# Mutating a minibinder against ribosomal protein uS8

The target was small ribosomal subunit protein uS8 from Synechocystis sp.

Target sequence: MASTDTISDMLTRIRNACAVRHSTTQVPTTKMTLSIAKVLKSEGFIEDYSETGEGINKMLVLTLKYKGKTRQPLINTLQRVSKPGLRVYSPSKKIPRVLGGIGIAIVSTSHGIMTDREARRQGIGGEILCYIW

Starting binder: MSPEEERRIKERIMSYLREINRMPKKVLREHQKELDKITVMGDLRDILIAVEKLYKKMAKARKEYEAENQ

Backbone model:
Amino acid sequence: MASTDTISDMLTRIRNACAVRHSTTQVPTTKMTLSIAKVLKSEGFIEDYSETGEGINKMLVLTLKYKGKTRQPLINTLQRVSKPGLRVYSPSKKIPRVLGGIGIAIVSTSHGIMTDREARRQGIGGEILCYIW
Amino acid sequence: MSPEEERRIKERIMSYLREINRMPKKVLREHQKELDKITVMGDLRDILIAVEKLYKKMAKARKEYEAENQ
Repeated sequence: MASTDTISDMLTRIRNACAVRHSTTQVPTTKMTLSIAKVLKSEGFIEDYSETGEGINKMLVLTLKYKGKTRQPLINTLQRVSKPGLRVYSPSKKIPRVLGGIGIAIVSTSHGIMTDREARRQGIGGEILCYIW
Repeated sequence: MSPEEERRIKERIMSYLREINRMPKKVLREHQKELDKITVMGDLRDILIAVEKLYKKMAKARKEYEAENQ
């Protein structure tokens, strides 16, 4: 509801849609969910994203990605790291590599939402939002 | 390590992880902390060794779970 963790809600919707092999899923559009979707697309975890609706009713439509005859989702796991009540911050030097570079960490920095690799490259730390692999 | 060897190690890691993700919820839950530790390891060869070991442990646990629910 009003106290719902918007990021956790987005990750749950993606996870559930992948489990049943839906082609798309929708999440409320916020600056945060849009920024996360941009990272997911640029890293190849989703095919595309688009917005639908207007104003406070804007929804972000994520087009999910699958491969092979098994229709295996490209997203295997989404792990919420920093949560309301237990935030996780990291300086740039201590941002972990996810599975040695196979996956990503999405980091919220003063310069925007970016991957662990980009945050390390810029020498900037932030709040570790989630791991994706 | 060569880029080709690196790619092969990553493929092997992902193969095990996909099998781990197909485990029954109970088995996944029981081993989630160990998986979380592997997720943030830095070295690909160490990750491969750890994920293979975890998979074998989980596969054994799955067989026991399935036997109890038969």

Structures and binding changes alike were computed, not measured, and reflect a model's assessment of each interface.

1. The first design carried R22L-side changes in two helices, R22→L/L35→S/D36→T. The original residues only grazed target Q72, W133 and Q79, respectively. Taken together, the mutations appeared to disfavor predicted binding strongly. None of the replacements held a steady contact, and gains elsewhere did not compensate. Those light contacts may have mattered more than they looked.

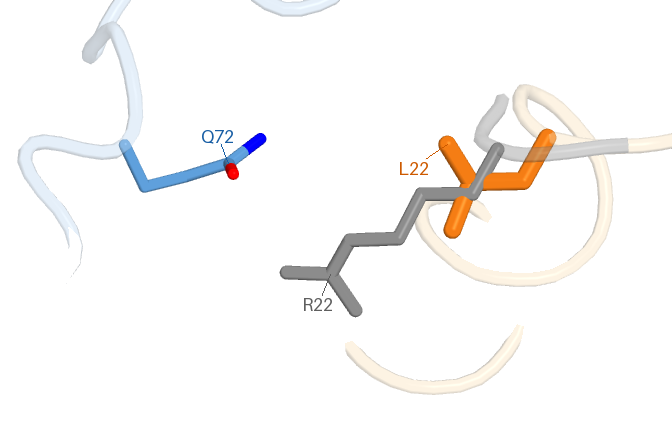
R22→L near target Q72, with the old side chain gray, the new one orange and the target blue. Here and below, any dashes link polar atoms that lie close in one sampled model; the text counts only contacts that most of the models share.

2. T39→M changed a helix 2 residue whose backbone hydrogen-bonded to that of target L99. With it applied, predicted binding was about the same, and the starting binder remained the baseline. Methionine kept the bond and packed against target V98, L99, Y131 and W133, so extra contact alone was apparently not enough.

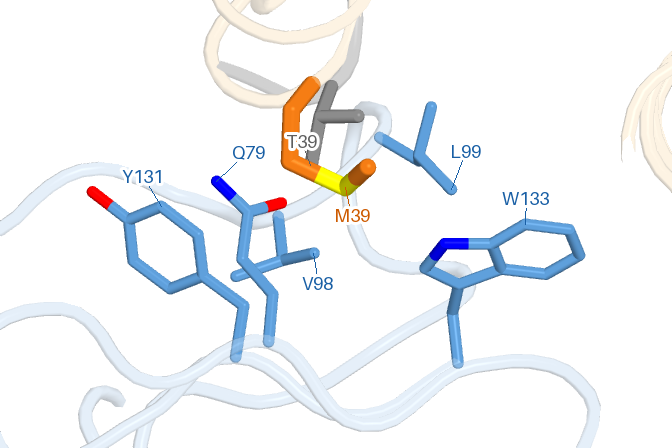
T39→M with target V98, L99, Y131 and W133.

3. L17→F enlarged a helix 1 residue lying against target L99 and W133. Think of it as a neutral mutation in the model; it was not kept. Phenylalanine met the same partners, suggesting that leucine already covered this hydrophobic patch adequately.

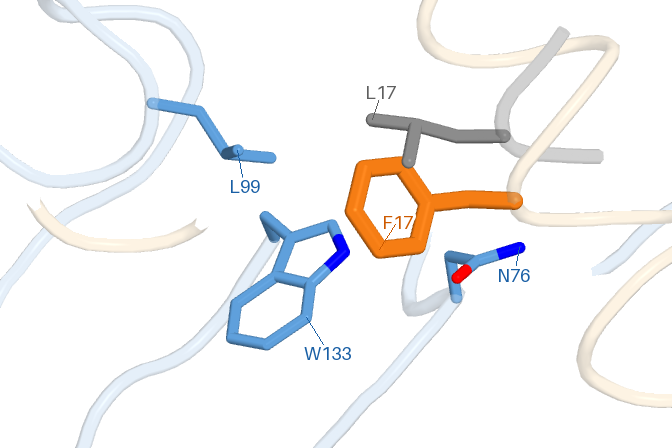
L17→F with target N76, L99 and W133.

4. Next came N21→A/T39→V/N69→H. Binder N21 had hydrogen-bonded to target T77 and the N76 backbone, T39 had its backbone bond to target L99, and N69 had no steady partner. As a set, these appeared to favor predicted binding, and the design became the baseline. A21 gave up its bonds, while V39 kept the backbone pairing and packed against target Y131 and W133. Replacing threonine's hydroxyl with a methyl plausibly suited those aromatic rings, though valine was never tested alone.

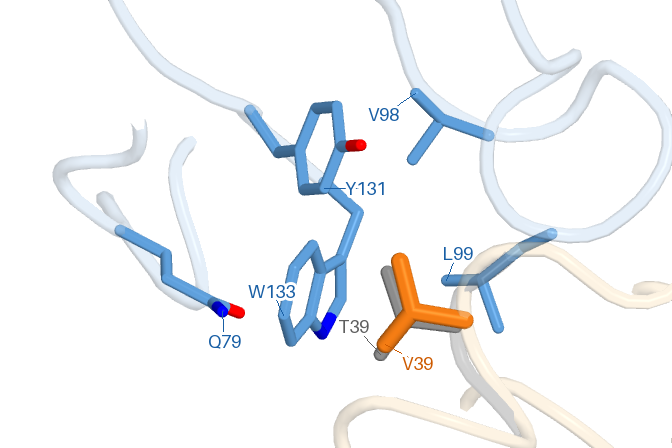
T39→V with target L99, Y131 and W133.

5. K10→G/V39→W/M41→H replaced that valine, a helix 1 lysine resting on target I102, and a loop methionine brushing target R97 and G100. With these applied, predicted binding fell sharply. The binder could not be placed reliably, so no contacts could be interpreted. Tryptophan may have been too bulky, and glycine may have loosened the helix.

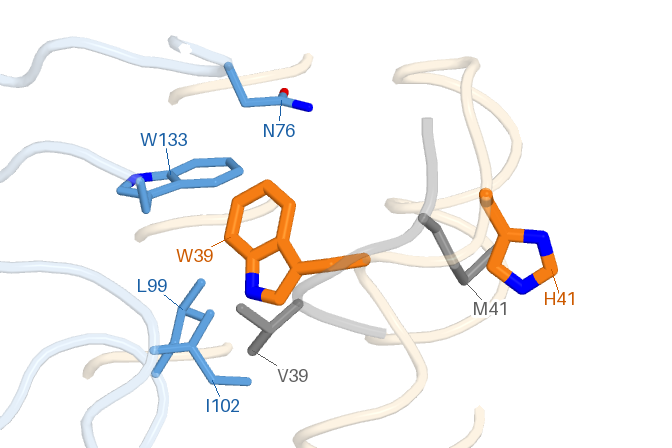
V39→W and M41→H with target N76, L99, I102 and W133, the old binder superposed on the new pose.

6. In E30→Q/D36→N/E52→R, only D36 on helix 2 had a steady contact, a hydrogen bond to target Q79. Think of the trio as a predicted upgrade; it became the baseline. N36 kept the bond, and Q30 and R52 found no partners, so the contacts did not explain the gain. Each mutation removed a negative charge, which hinted at an electrostatic effect.

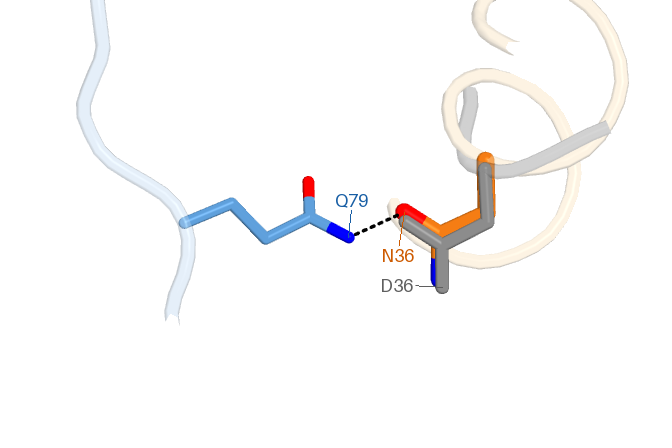
D36→N beside target Q79.

7. K10→R/A21→I/V39→I enlarged three binder residues: K10 on target I102, A21 just reaching target N76 and T77, and V39 on target Y131 and W133. Together they appeared to disfavor binding in the model. R10 still met I102, I21 packed against target N76 and W133, and I39 added packing on target L99. However, binder R22 lost the hydrogen bond it made to target Q72 in the baseline, perhaps because the added bulk shifted the binder.

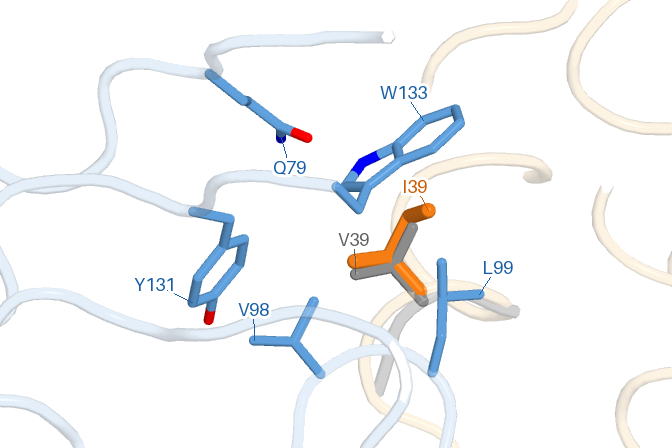
V39→I with target L99, Y131 and W133.

8. M14→L altered a helix 1 residue spanning target N76, I102 and W133. With this single change, predicted binding was greatly reduced. Leucine retained only I102, and binder R18 and R22 both lost hold of target Q72. The shorter, branched side chain probably could not follow methionine's path across the surface.

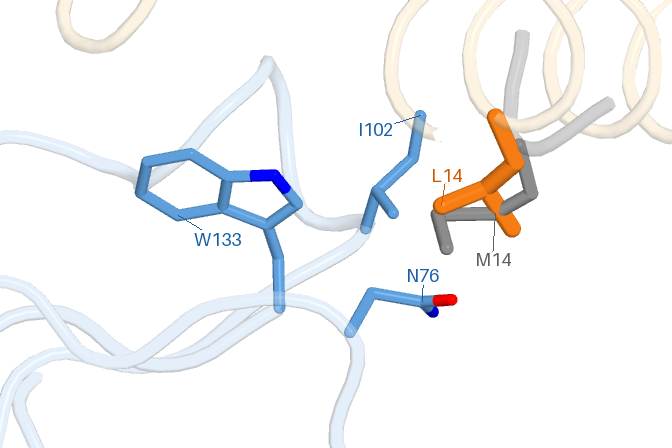
M14→L with target N76, I102 and W133.

9. R22→T removed the helix 1 arginine that hydrogen-bonded to target Q72. This amounted to a downgrade in predicted binding. Threonine made no lasting contact, most likely because it was too short to reach the glutamine.

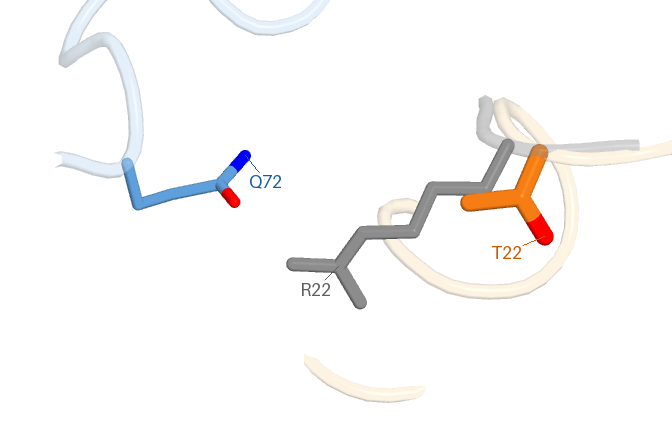
R22→T beside target Q72.

10. I38→M/V39→F/M41→T changed the valine on target Y131 and W133 and two neighbors, I38 grazing target L99 and M41 grazing target R97 and G100. Taken as a whole, it appeared to disfavor predicted binding heavily. No dependable binding mode emerged. As in design 5, an aromatic residue occupied position 39, suggesting crowding near the backbone pairing, although both designs also replaced M41.

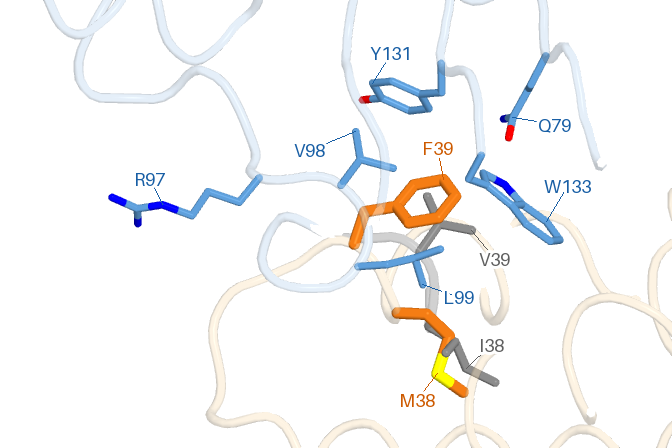
V39→F and I38→M with target R97, L99, Y131 and W133.

11. M14→W/R22→T/L35→Y replaced the methionine spanning target N76, I102 and W133, the arginine bonded to Q72, and a leucine at the edge of W133. With these in place, modelled binding was reduced. W14 kept methionine's partners, Y35 packed against and hydrogen-bonded to target W133, and T22 lost Q72. R22→T alone had already been unfavorable, so the aromatics could not be blamed, but they did not rescue it.

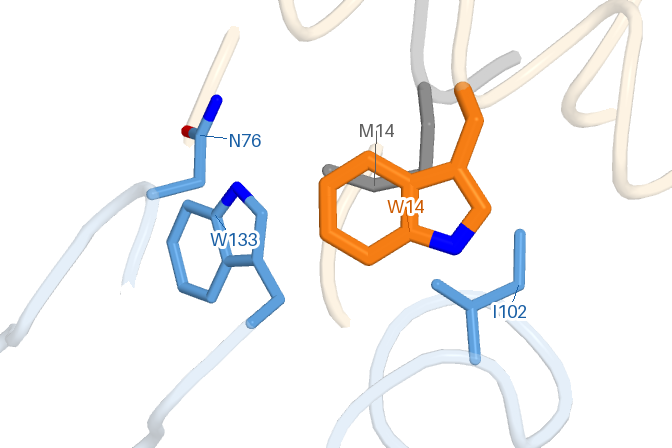
M14→W with target N76, I102 and W133.

12. K10→R/V39→I/I47→V revisited the binder residues on target I102 and on Y131 and W133, and shortened a helix 3 residue on target L99. Think of this combination as a predicted downgrade. All three kept their partners, yet binder R18 and R22 lost target Q72. Design 7 shared K10→R/V39→I and also lost the R22 bond, so one or both mutations may have displaced helix 1.

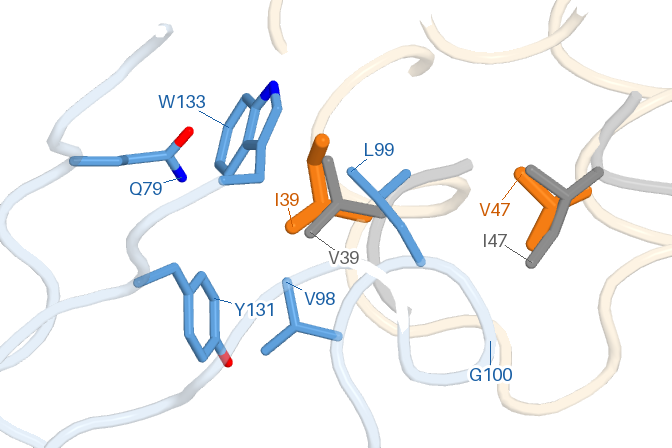
V39→I and I47→V with target L99, G100, Y131 and W133.

13. K10→I/M14→T/R18→D ran along helix 1. K10 had touched target I102, M14 had spanned N76, I102 and W133, and R18 had lain against Q72 near the target's like-charged K67. Collectively, the mutations appeared to disfavor predicted binding severely. D18 formed a salt bridge with K67 and I10 still met I102, but T14 hardly reached the target, and binder N36 and V39 lost target Q79 and Y131, respectively. These losses probably outweighed the better charge pairing.

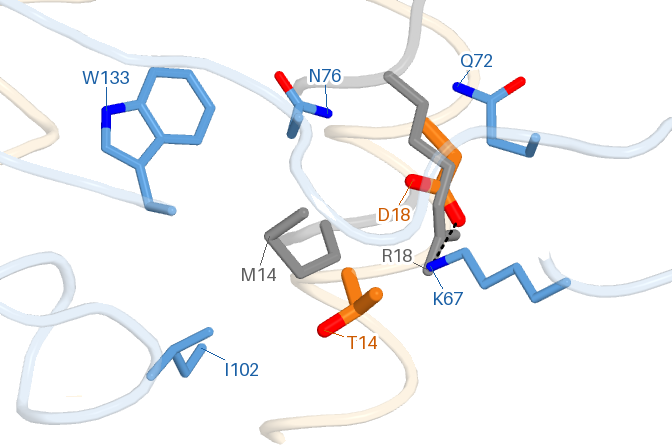
R18→D and M14→T with target K67, Q72, N76, I102 and W133.

14. M14→S/A21→S/L35→M changed the same methionine, along with A21 near target N76 and T77 and L35 near target W133. With all three applied, predicted binding was roughly maintained, and the baseline stood. Both serines made only glancing contacts, but M35 packed against W133 and binder L17 gained a backbone hydrogen bond to target N76. These may have covered the surface that M14 vacated.

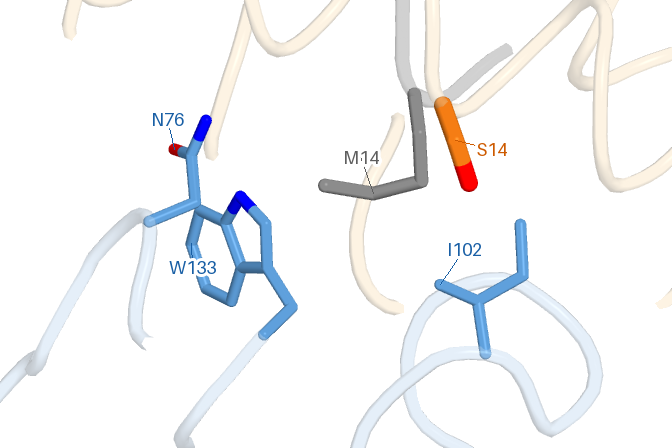
M14→S with target N76, I102 and W133.

15. L44→Q put a polar side chain where helix 3 rested on target G100. In the predictions, this was a downgrade to binding. Glutamine kept that contact and hydrogen-bonded to the G100 backbone, but binder M14 lost target W133 and V39 lost target Y131. The new bond probably did not repay the lost packing and the cost of desolvating an amide.

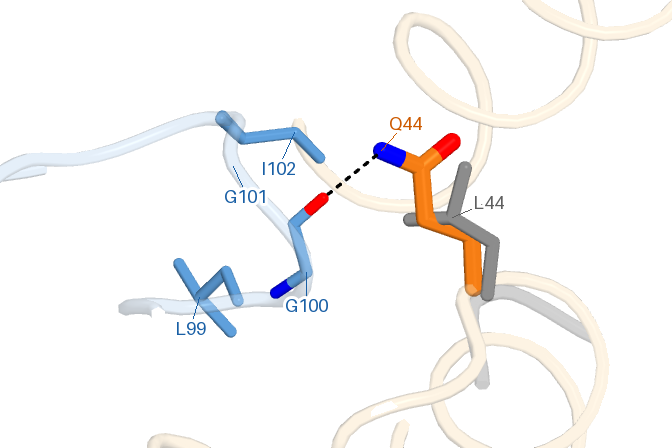
L44→Q with target L99, G100, G101 and I102.

16. In A21→N/R22→K/K26→E, the alanine had skimmed target N76 and T77, the arginine had bonded to target Q72, and the lysine had no steady contact. Taken together, these appeared binding-neutral in the model and were not kept. K22 lost Q72, while N21 packed against target N76 and bonded to its backbone, possibly trading one polar anchor for another.

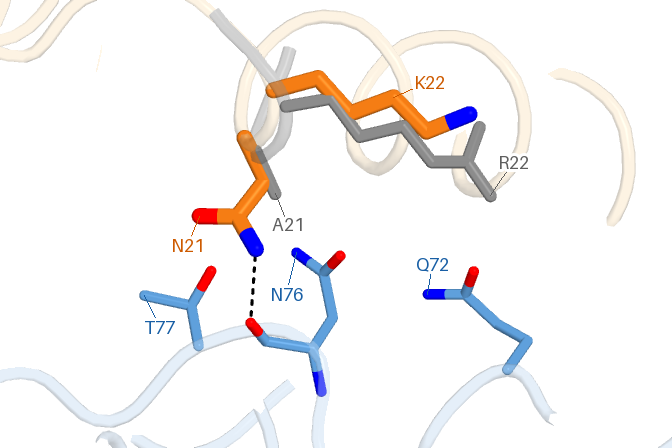
A21→N and R22→K with target Q72, N76 and T77.

17. K10→W/M14→V/L35→F altered the lysine on target I102, the methionine across N76, I102 and W133, and the leucine beside W133. With these applied, binding was predicted to be much weaker. No reliable placement was found, leaving the cause uncertain. Valine's short reach and modest helix propensity could have contributed, as could either aromatic.

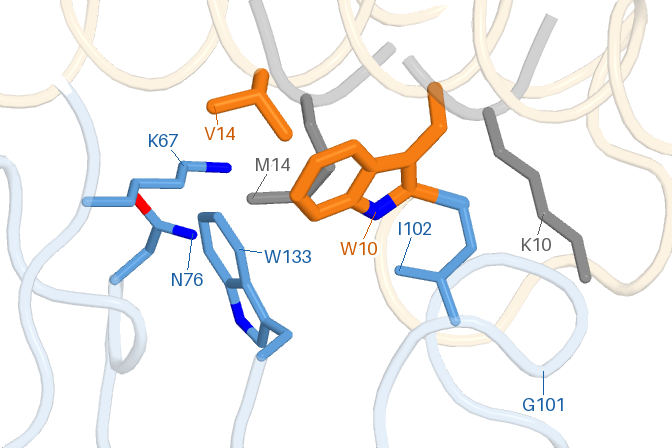
M14→V and K10→W with target N76, I102 and W133.

18. G42→T changed a binder loop glycine that lightly touched target G100. Think of it as a slight predicted upgrade, and it was kept. Threonine's own contact was just as light, but neighboring M41 gained a backbone-to-backbone hydrogen bond with G100. A less flexible residue may have steadied the loop.

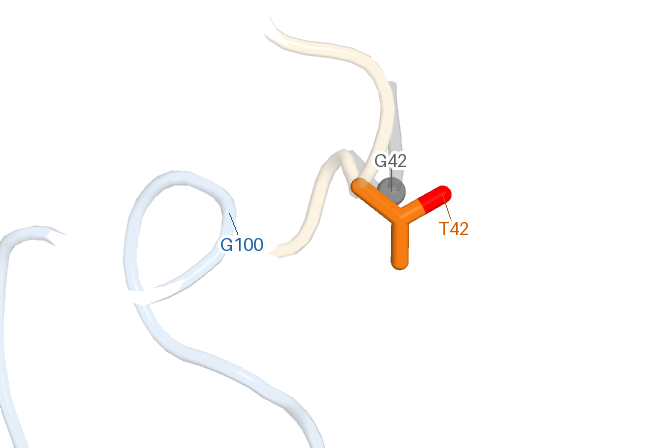
G42→T beside target G100.

Design 18 was the best overall, carrying N21→A/E30→Q/D36→N/T39→V/G42→T/E52→R/N69→H. Its interface was confidently modelled, and its predicted binding was far better than the starting binder's.

Final binder: MSPEEERRIKERIMSYLREIARMPKKVLRQHQKELNKIVVMTDLRDILIAVRKLYKKMAKARKEYEAEHQ

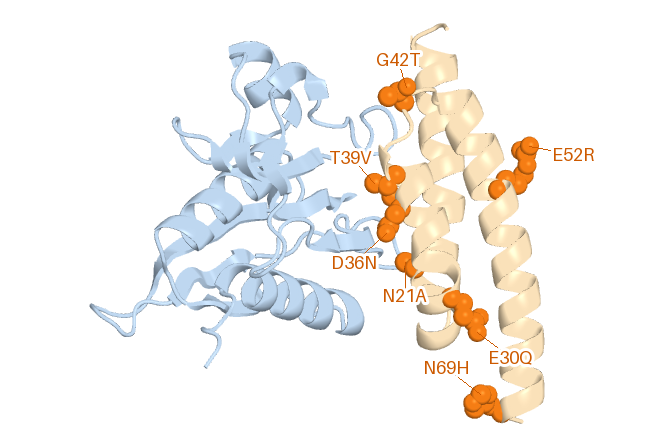
The final complex, with the target pale blue, the binder pale orange and the side chains that differ from the start as orange spheres.

The predictions favored hydrophobic cover over target L99, I102, Y131 and W133. Binder K10, I13, M14 and L44 gathered around I102, L17 and I47 met L99, and V39 and V40 lay on Y131, with L17 and V39 also reaching W133. The backbones of binder V39 and M41 paired with target L99 and G100. Polar side chains completed the site, with binder R22 bonding to target Q72, and Q32 and N36 to target Q79.

The preferred side chains were a compact valine at 39, a flexible methionine at 14, a long arginine at 22, leucine over glutamine at 44 and, slightly, threonine over glycine at 42. A less acidic binder also fared better. The predictions argued against aromatics at 39 and the K10→R/V39→I pair, though these were seen only alongside other mutations. Losing M14 or R22 was tolerated only in designs that gained contacts nearby, and added contacts were no guarantee of better predicted binding.